# Side-chain changes in a minibinder against a Streptomyces maleylpyruvate isomerase domain protein

A tryptophan on a short target strand marked the binding site, offering its backbone for strand pairing and its ring to a largely nonpolar helical surface alongside. The target was a maleylpyruvate isomerase N-terminal domain-containing protein from Streptomyces, possibly only one domain of it.

Target sequence: MDCGVPRELLDDLTAEFDSLRTLVPSGTNLRLPTPAVGWDVGAGVSHLIGCDLLAEEAVGAPGEFRRARPATDVGPAELLEGHITARKDLPMERLRQEWADAFAAMLRAFTSSRREQRVPWFGRR

Starting binder sequence: LSISSPFSVFITMLVLSLILDIFLSGAKEKIEKTRKKFKEFSKDPEEVDEVADETLEENKELLKNK

Predicted complex (target, then binder):
């Protein structure tokens, strides 16, 4: 009842995920360039996978999120570069599976969240 | 780290998803439709704009063509 995210919006996120999957179908060459300079399709997907996992941890395991990040930490860009590097050699089917898994984990965290819940996140101090 | 809410983290994630959509399809109008929809569900529409604008600003260089 007091979910931290309204169900209609959770459905909208799911619809956008489905839409993105149609833009990156099975068989897509992950090395194709995107309009984002320096990023290919695989990097874009891997970046979002990393963001999904960060959101899942922040909302679903905030103590773990805080313990993994020191008080004077760098921004999320360095963490997300690690996610890109870690997945750069995955074949398309493995990448799409990891993407689906990360999305599902994030969605479960949002669905289990509460409106008044306080969670850590990147931003100003 | 800052203190935030599941709703604000969610806004960030949908905006990031839309940024990738723009990279792949060029459909920029989805961001404004989504911003309007978030405001319909929020008790603090200024916060919706702040979170969305911050997310877009952090990714601004990725959105440039030139």

All structures and effects described here came from computational prediction, and real binding may differ.

In the 66-residue starting binder, Ser2 and Ser4 paired through their backbones with target Trp121 and Val119. The binder's first helix lay along the target helices, its second formed salt bridges with target Glu8, Asp12 and Glu16, and its third reached the target loop around Ala36. Each variant was made from and compared with the working design, the best one up to that point.

## Tyrosine in place of Pro6, isoleucine in place of Val9

The variant with tyrosine in place of Pro6 and isoleucine in place of Val9 was a poorer predicted binder and was set aside. In the first helix, Pro6 had rested against target Ser113, Gln117 and Val119, and Val9 against target Ala55, Val59, Phe110 and Trp121. The variant could not be placed reliably. Either larger side chain may have crowded this region.

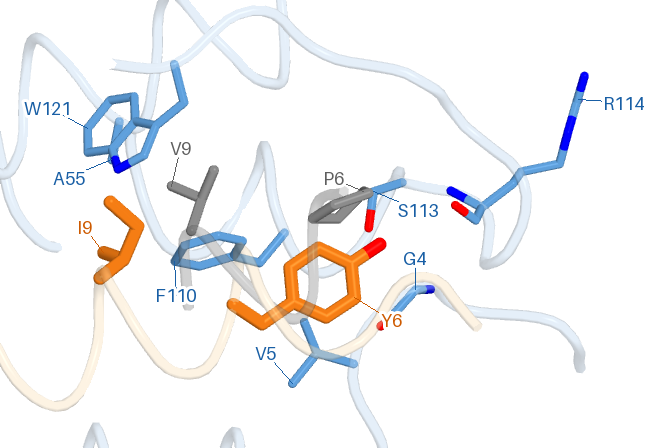
Tyr6 and Ile9 are overlaid on the earlier pose near target Phe110, Ser113 and Trp121, with old side chains gray, new ones orange and target residues blue. Only one of the repeated predictions is pictured each time, with dashes for its possible hydrogen bonds; a bond that most other predictions lack is treated as absent in the text.

## Valine in place of Ile3, leucine in place of Asn65

Valine in place of Ile3 and leucine in place of Asn65 were predicted to be tolerated, without a gain, and were not kept. On the binder strand, valine met target Arg118 as isoleucine had. Near the C terminus, Asn65 had only grazed target Pro35, and leucine found no lasting partner. Elsewhere, binder Thr12 gained a hydrogen bond to target Trp121, to no evident benefit.

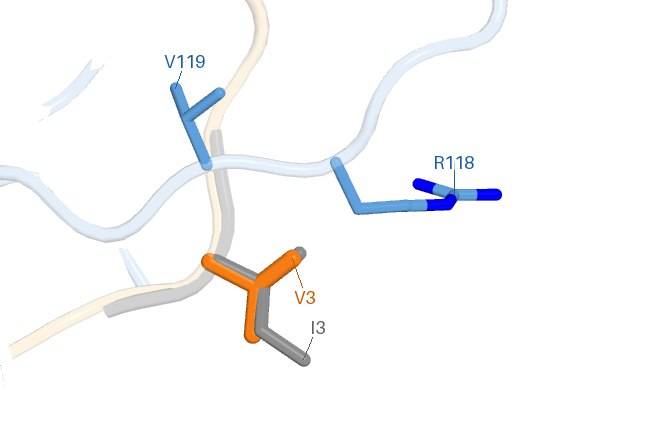
Valine in place of Ile3 is shown beside target Arg118 and Val119.

## Alanine in place of Ser17

Predicted binding was about the same with alanine in place of Ser17, so serine stayed. Both small residues made only glancing contact from the first helix with target Glu16, Leu20 and Leu48, which suggested that the hydroxyl contributed little.

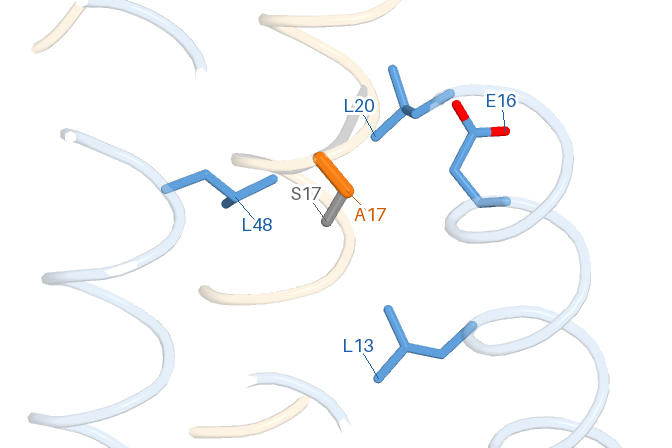
Alanine in place of Ser17 is shown with target Leu13, Glu16, Leu20 and Leu48.

## Glutamine in place of Ile3

Glutamine in place of Ile3 was predicted to be neutral and was not adopted. It lay against target Arg118, as isoleucine and valine had. This strand position appeared to accept polar as well as nonpolar side chains.

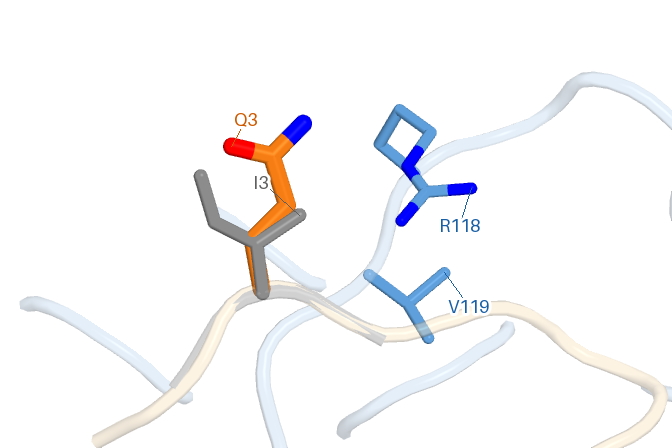
Glutamine in place of Ile3 appears next to target Arg118 and Val119.

## Glutamine in place of Leu14

Glutamine in place of Leu14 brought a predicted gain and entered the working design. Leucine, in the first helix, had touched target Leu13 and Glu16, whereas glutamine kept only Leu13. An amide may suit the border between nonpolar and acidic surface better than a hydrocarbon does, although no new contact accounted for the gain.

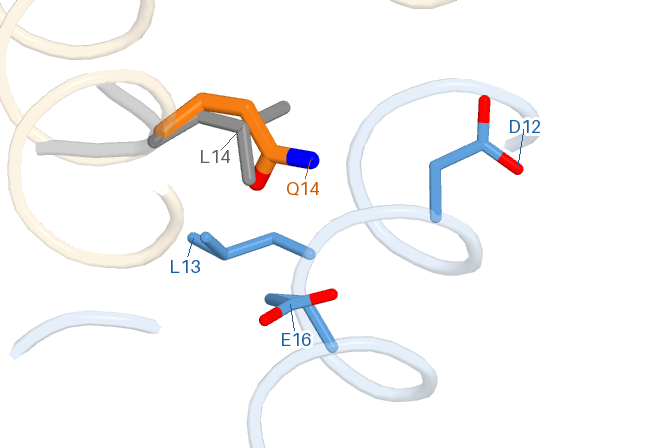
Glutamine in place of Leu14 is shown near target Asp12, Leu13 and Glu16.

## Tryptophan in place of Ser4, serine in place of Leu24

Combining tryptophan in place of Ser4 with serine in place of Leu24 caused a large predicted loss, and both were dropped. Ser4 had paired with the backbone of target Val119, and Leu24, late in the first helix, had covered target Leu23. No dependable arrangement of the complex emerged. A bulky ring could have disturbed strand pairing, or serine could have left nonpolar surface uncovered.

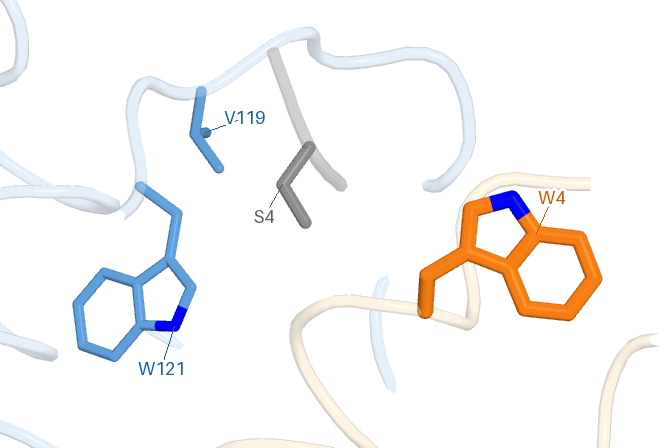
Tryptophan in place of Ser4 is overlaid on the earlier pose beside target Val119 and Trp121.

## Valine in place of Lys66

Valine in place of Lys66 made little predicted difference, and the working design stood. The terminal lysine had brushed target Val37, while valine settled against target Pro35. This small nonpolar contact at the chain end was apparently insufficient alone.

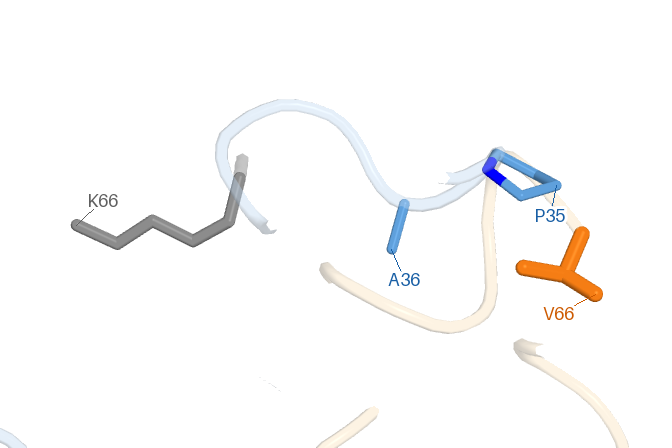
Valine in place of Lys66 is shown by target Pro35 and Ala36, with the old binder overlaid on the new pose.

## Glutamate in place of Asp21, aspartate in place of Ala27

With glutamate in place of Asp21 and aspartate in place of Ala27, the variant was a better predicted binder and became the working design. Glu21, in the first helix, still touched target Leu20 and remained near the like charge of target Glu16. Loop position 27 had no persistent target contact before or after. Binder Leu20 newly reached target Trp99, and binder Phe23 traded target Pro35 for Trp39 and Gly44. The helix may have seated better, but neither change could be credited separately.

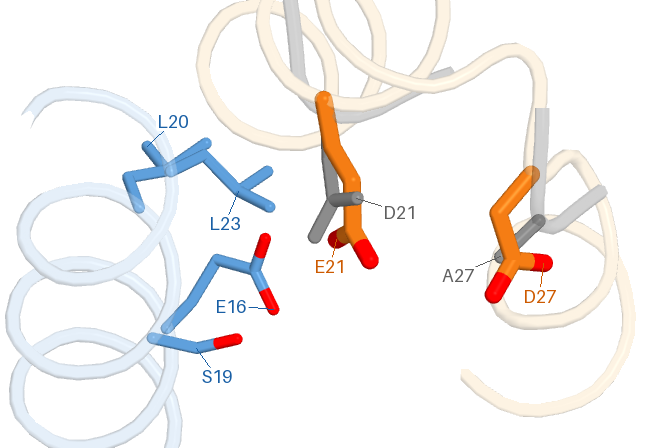
Glutamate in place of Asp21 and aspartate in place of Ala27 appear with target Glu16, Ser19, Leu20 and Leu23.

## Proline in place of Glu54

Proline in place of Glu54 was predicted to be severely damaging and was rejected. Glu54 had made only marginal contact with target Gly123 and Arg124, yet the variant had no reliable placement. Proline lacks the backbone amide hydrogen used in helical bonding, so it probably disrupted the third helix.

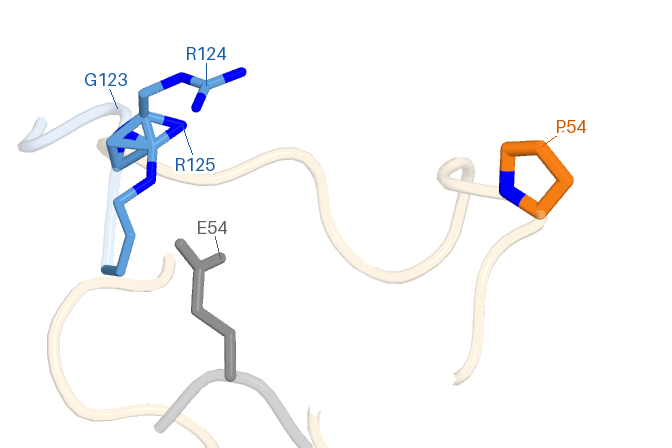
Proline in place of Glu54 is overlaid on the earlier pose near target Gly123, Arg124 and Arg125.

## Tyrosine in place of Phe10, arginine in place of Lys30

Tyrosine in place of Phe10 and arginine in place of Lys30 gave a far poorer predicted binder, which was discarded. Phe10, in the first helix, had nestled among target Val5, Leu9, Leu10, Leu13 and Phe110. Lys30, in the second, had formed a salt bridge with target Glu16. The variant's position was uncertain. Burying a hydroxyl in a nonpolar pocket was a plausible cause, though the arginine may have contributed despite keeping the charge.

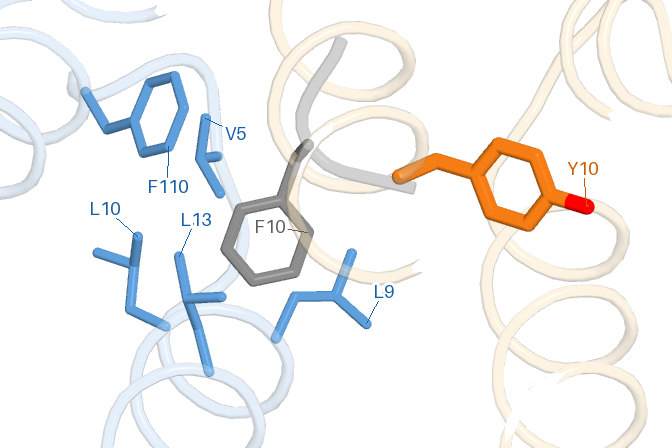
Tyrosine in place of Phe10 is shown among target Val5, Leu9, Leu10, Leu13 and Phe110.

## Alanine in place of Val9, glutamate in place of Leu62

Alanine in place of Val9, together with glutamate in place of Leu62, produced a large predicted loss and was not carried forward. Alanine kept target Phe110 but no longer reached Ala55, Val59 or Trp121. In the third helix, Leu62 had leaned on target Trp39, whereas glutamate merely skimmed target Ala36. Both changes removed nonpolar packing, and either could have been costly.

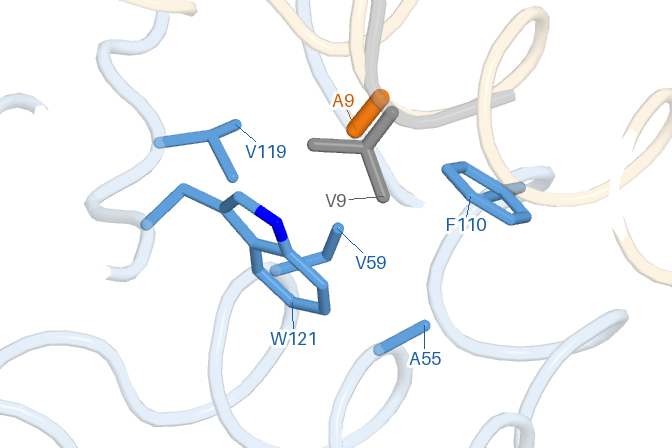
Alanine in place of Val9 appears with target Ala55, Val59, Phe110 and Trp121.

## Tryptophan in place of Met13, aspartate in place of Glu21

The pairing of tryptophan in place of Met13 with aspartate in place of Glu21 was predicted to be highly damaging and was not kept. From the middle of the first helix, Met13 had fitted against target Cys51, Asp52, Ala55, Met106 and Phe110. Tryptophan gained target Leu13 and a hydrogen bond to Asp52 but lost Phe110, while binder Pro6, Gln14 and Leu18 also lost contacts. Asp21 kept the same neighbours as glutamate, so the rigid ring was the likelier cause, perhaps by displacing the helix.

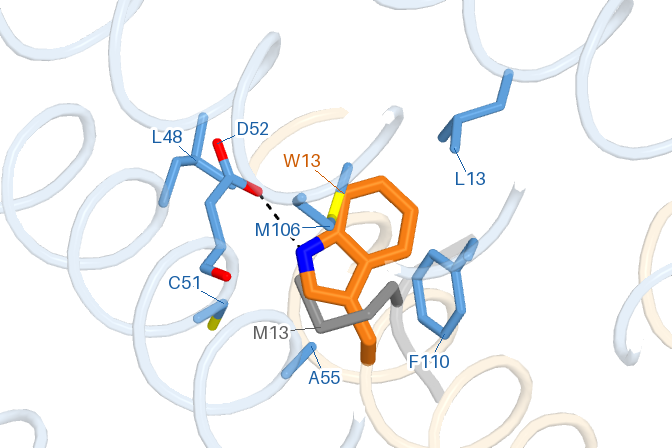
Tryptophan in place of Met13 is shown among target Leu13, Cys51, Asp52, Met106 and Phe110.

## Alanine in place of Val9, leucine in place of Phe10

A variant carrying alanine in place of Val9 and leucine in place of Phe10 was a poorer predicted binder, leaving the working design unchanged. Ala9 again retained only target Phe110, and Leu10 held most of the phenylalanine's contacts but fell short of target Leu13. The smaller residues probably underfilled the site, although their separate costs were unresolved.

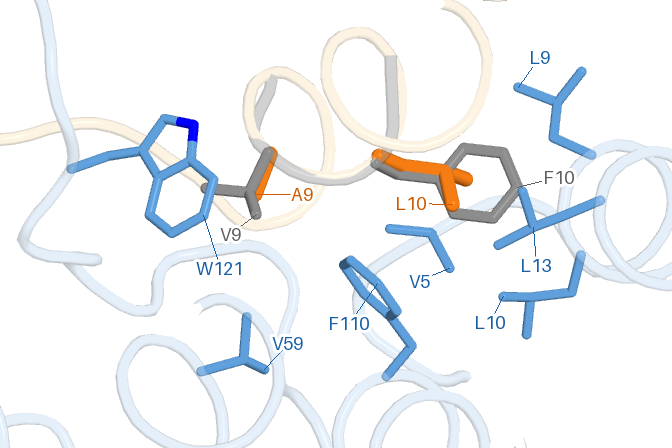
Alanine in place of Val9 and leucine in place of Phe10 appear near target Leu9, Leu13, Val59, Phe110 and Trp121.

## Glycine in place of Met13

Glycine in place of Met13 led to a large predicted loss, so methionine was retained. The position lost all consistent contact with the target, and binder Phe10, Gln14 and Leu20 lost target Leu10, Leu13 and Trp99, respectively. This single change isolated the importance of Met13. Glycine presumably both emptied the pocket and loosened the helix.

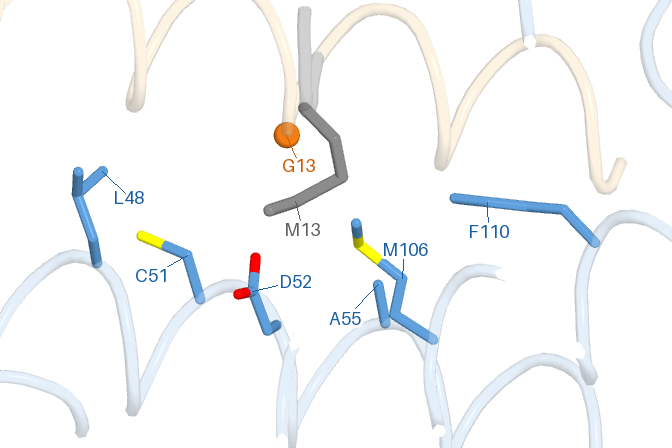
Glycine in place of Met13 is shown with target Cys51, Asp52, Ala55, Met106 and Phe110.

## Arginine in place of Glu21, isoleucine in place of Phe23

Arginine in place of Glu21 and isoleucine in place of Phe23 were together predicted to be advantageous, and both were carried forward. Arginine replaced the like-charge pairing at target Glu16 with a salt bridge, hydrogen-bonded to target Ser19 and still touched target Leu20. Late in the first helix, Ile23 kept target Thr34, Ala36 and Trp39 while giving up Asp40 and Gly44. The gain could have come from the charge match, the more compact side chain or both.

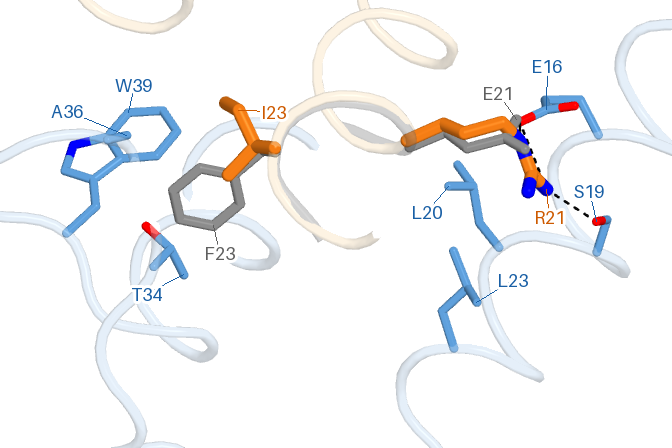
Arginine in place of Glu21 and isoleucine in place of Phe23 appear with target Glu16, Ser19, Thr34, Ala36 and Trp39.

## Aspartate in place of Arg21, valine in place of Lys66

Aspartate in place of Arg21 and valine in place of Lys66 yielded a predicted gain, and both joined the working design. Asp21 gave up the salt bridge and hydrogen bond, lying against target Leu20 and the like-charged Glu16. Val66 met target Pro35, where lysine had lacked a stable partner. The contacts did not readily explain the result, since Val66 alone had been neutral in an earlier background. The salt bridge at position 21 appeared dispensable.

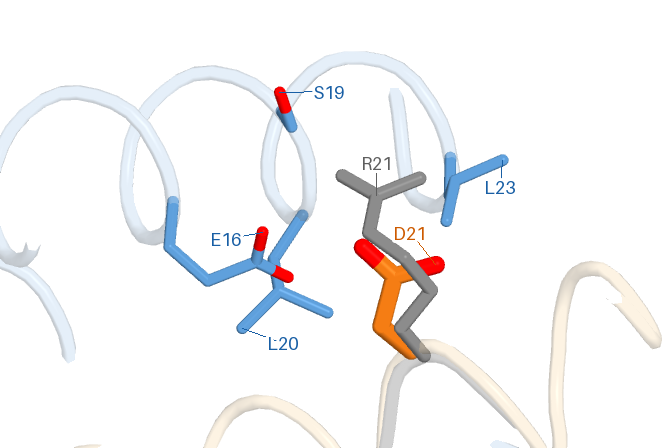
Aspartate in place of Arg21 is shown beside target Glu16, Ser19, Leu20 and Leu23.

## Lysine in place of Ile3, alanine in place of Ile23

Lysine in place of Ile3 and alanine in place of Ile23 were predicted to be damaging as a pair and were not adopted. Lysine made only slight contact with target Arg118, on which isoleucine had rested. Alanine lost target Thr34, Ala36 and Trp39 and scarcely reached Pro35. Charge repulsion at the strand and lost packing at the target loop were both plausible causes.

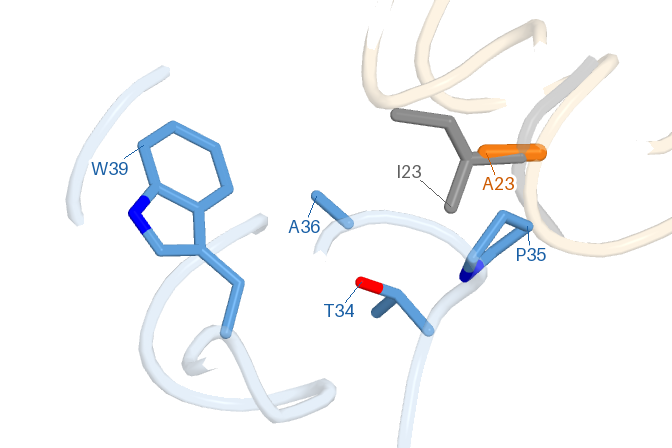
Alanine in place of Ile23 appears near target Thr34, Pro35, Ala36 and Trp39.

## The final design and the target's preferences

The best design overall carried glutamine in place of Leu14, isoleucine in place of Phe23, aspartate in place of Ala27 and valine in place of Lys66, with position 21 back at aspartate. It was a far better predicted binder than the start, and its interface was modelled with confidence.

Final binder sequence: LSISSPFSVFITMQVLSLILDIILSGDKEKIEKTRKKFKEFSKDPEEVDEVADETLEENKELLKNV

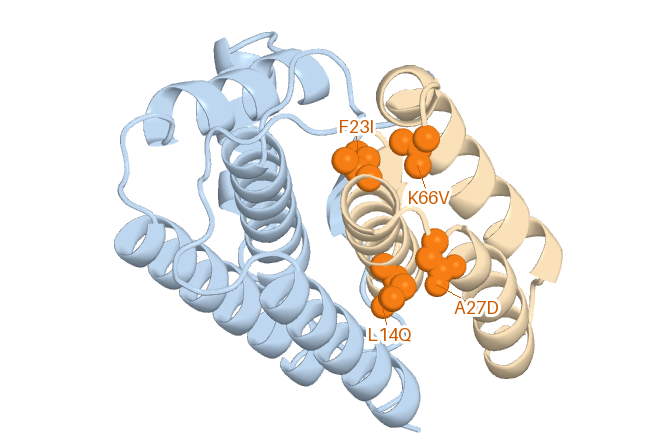
The whole final complex is shown with the target pale blue, the binder pale orange and side chains that differ from the start as orange spheres.

The predictions favored a binder whose strand paired with target Val119 and Trp121 and whose first helix closely fitted the nonpolar surface around target Phe110. The clearest case was for a long, flexible methionine at binder position 13. Combined changes also supported keeping compact Pro6 and Val9, aromatic Phe10, small Ser4, and nonpolar residues at 23, 24 and 62, with 23 and 62 covering the loop at target Trp39.

Toward the edges of the interface, the predictions favored glutamine over leucine at binder position 14, accepted several uncharged residues at 3 and either serine or alanine at 17, and showed no consistent charge preference at 21. They disfavored proline within the third helix and variants that enlarged, shrank or added a hydroxyl to the central side chains at 9, 10 and 13. Close nonpolar fit was a better guide to predicted binding than an added hydrogen bond or salt bridge.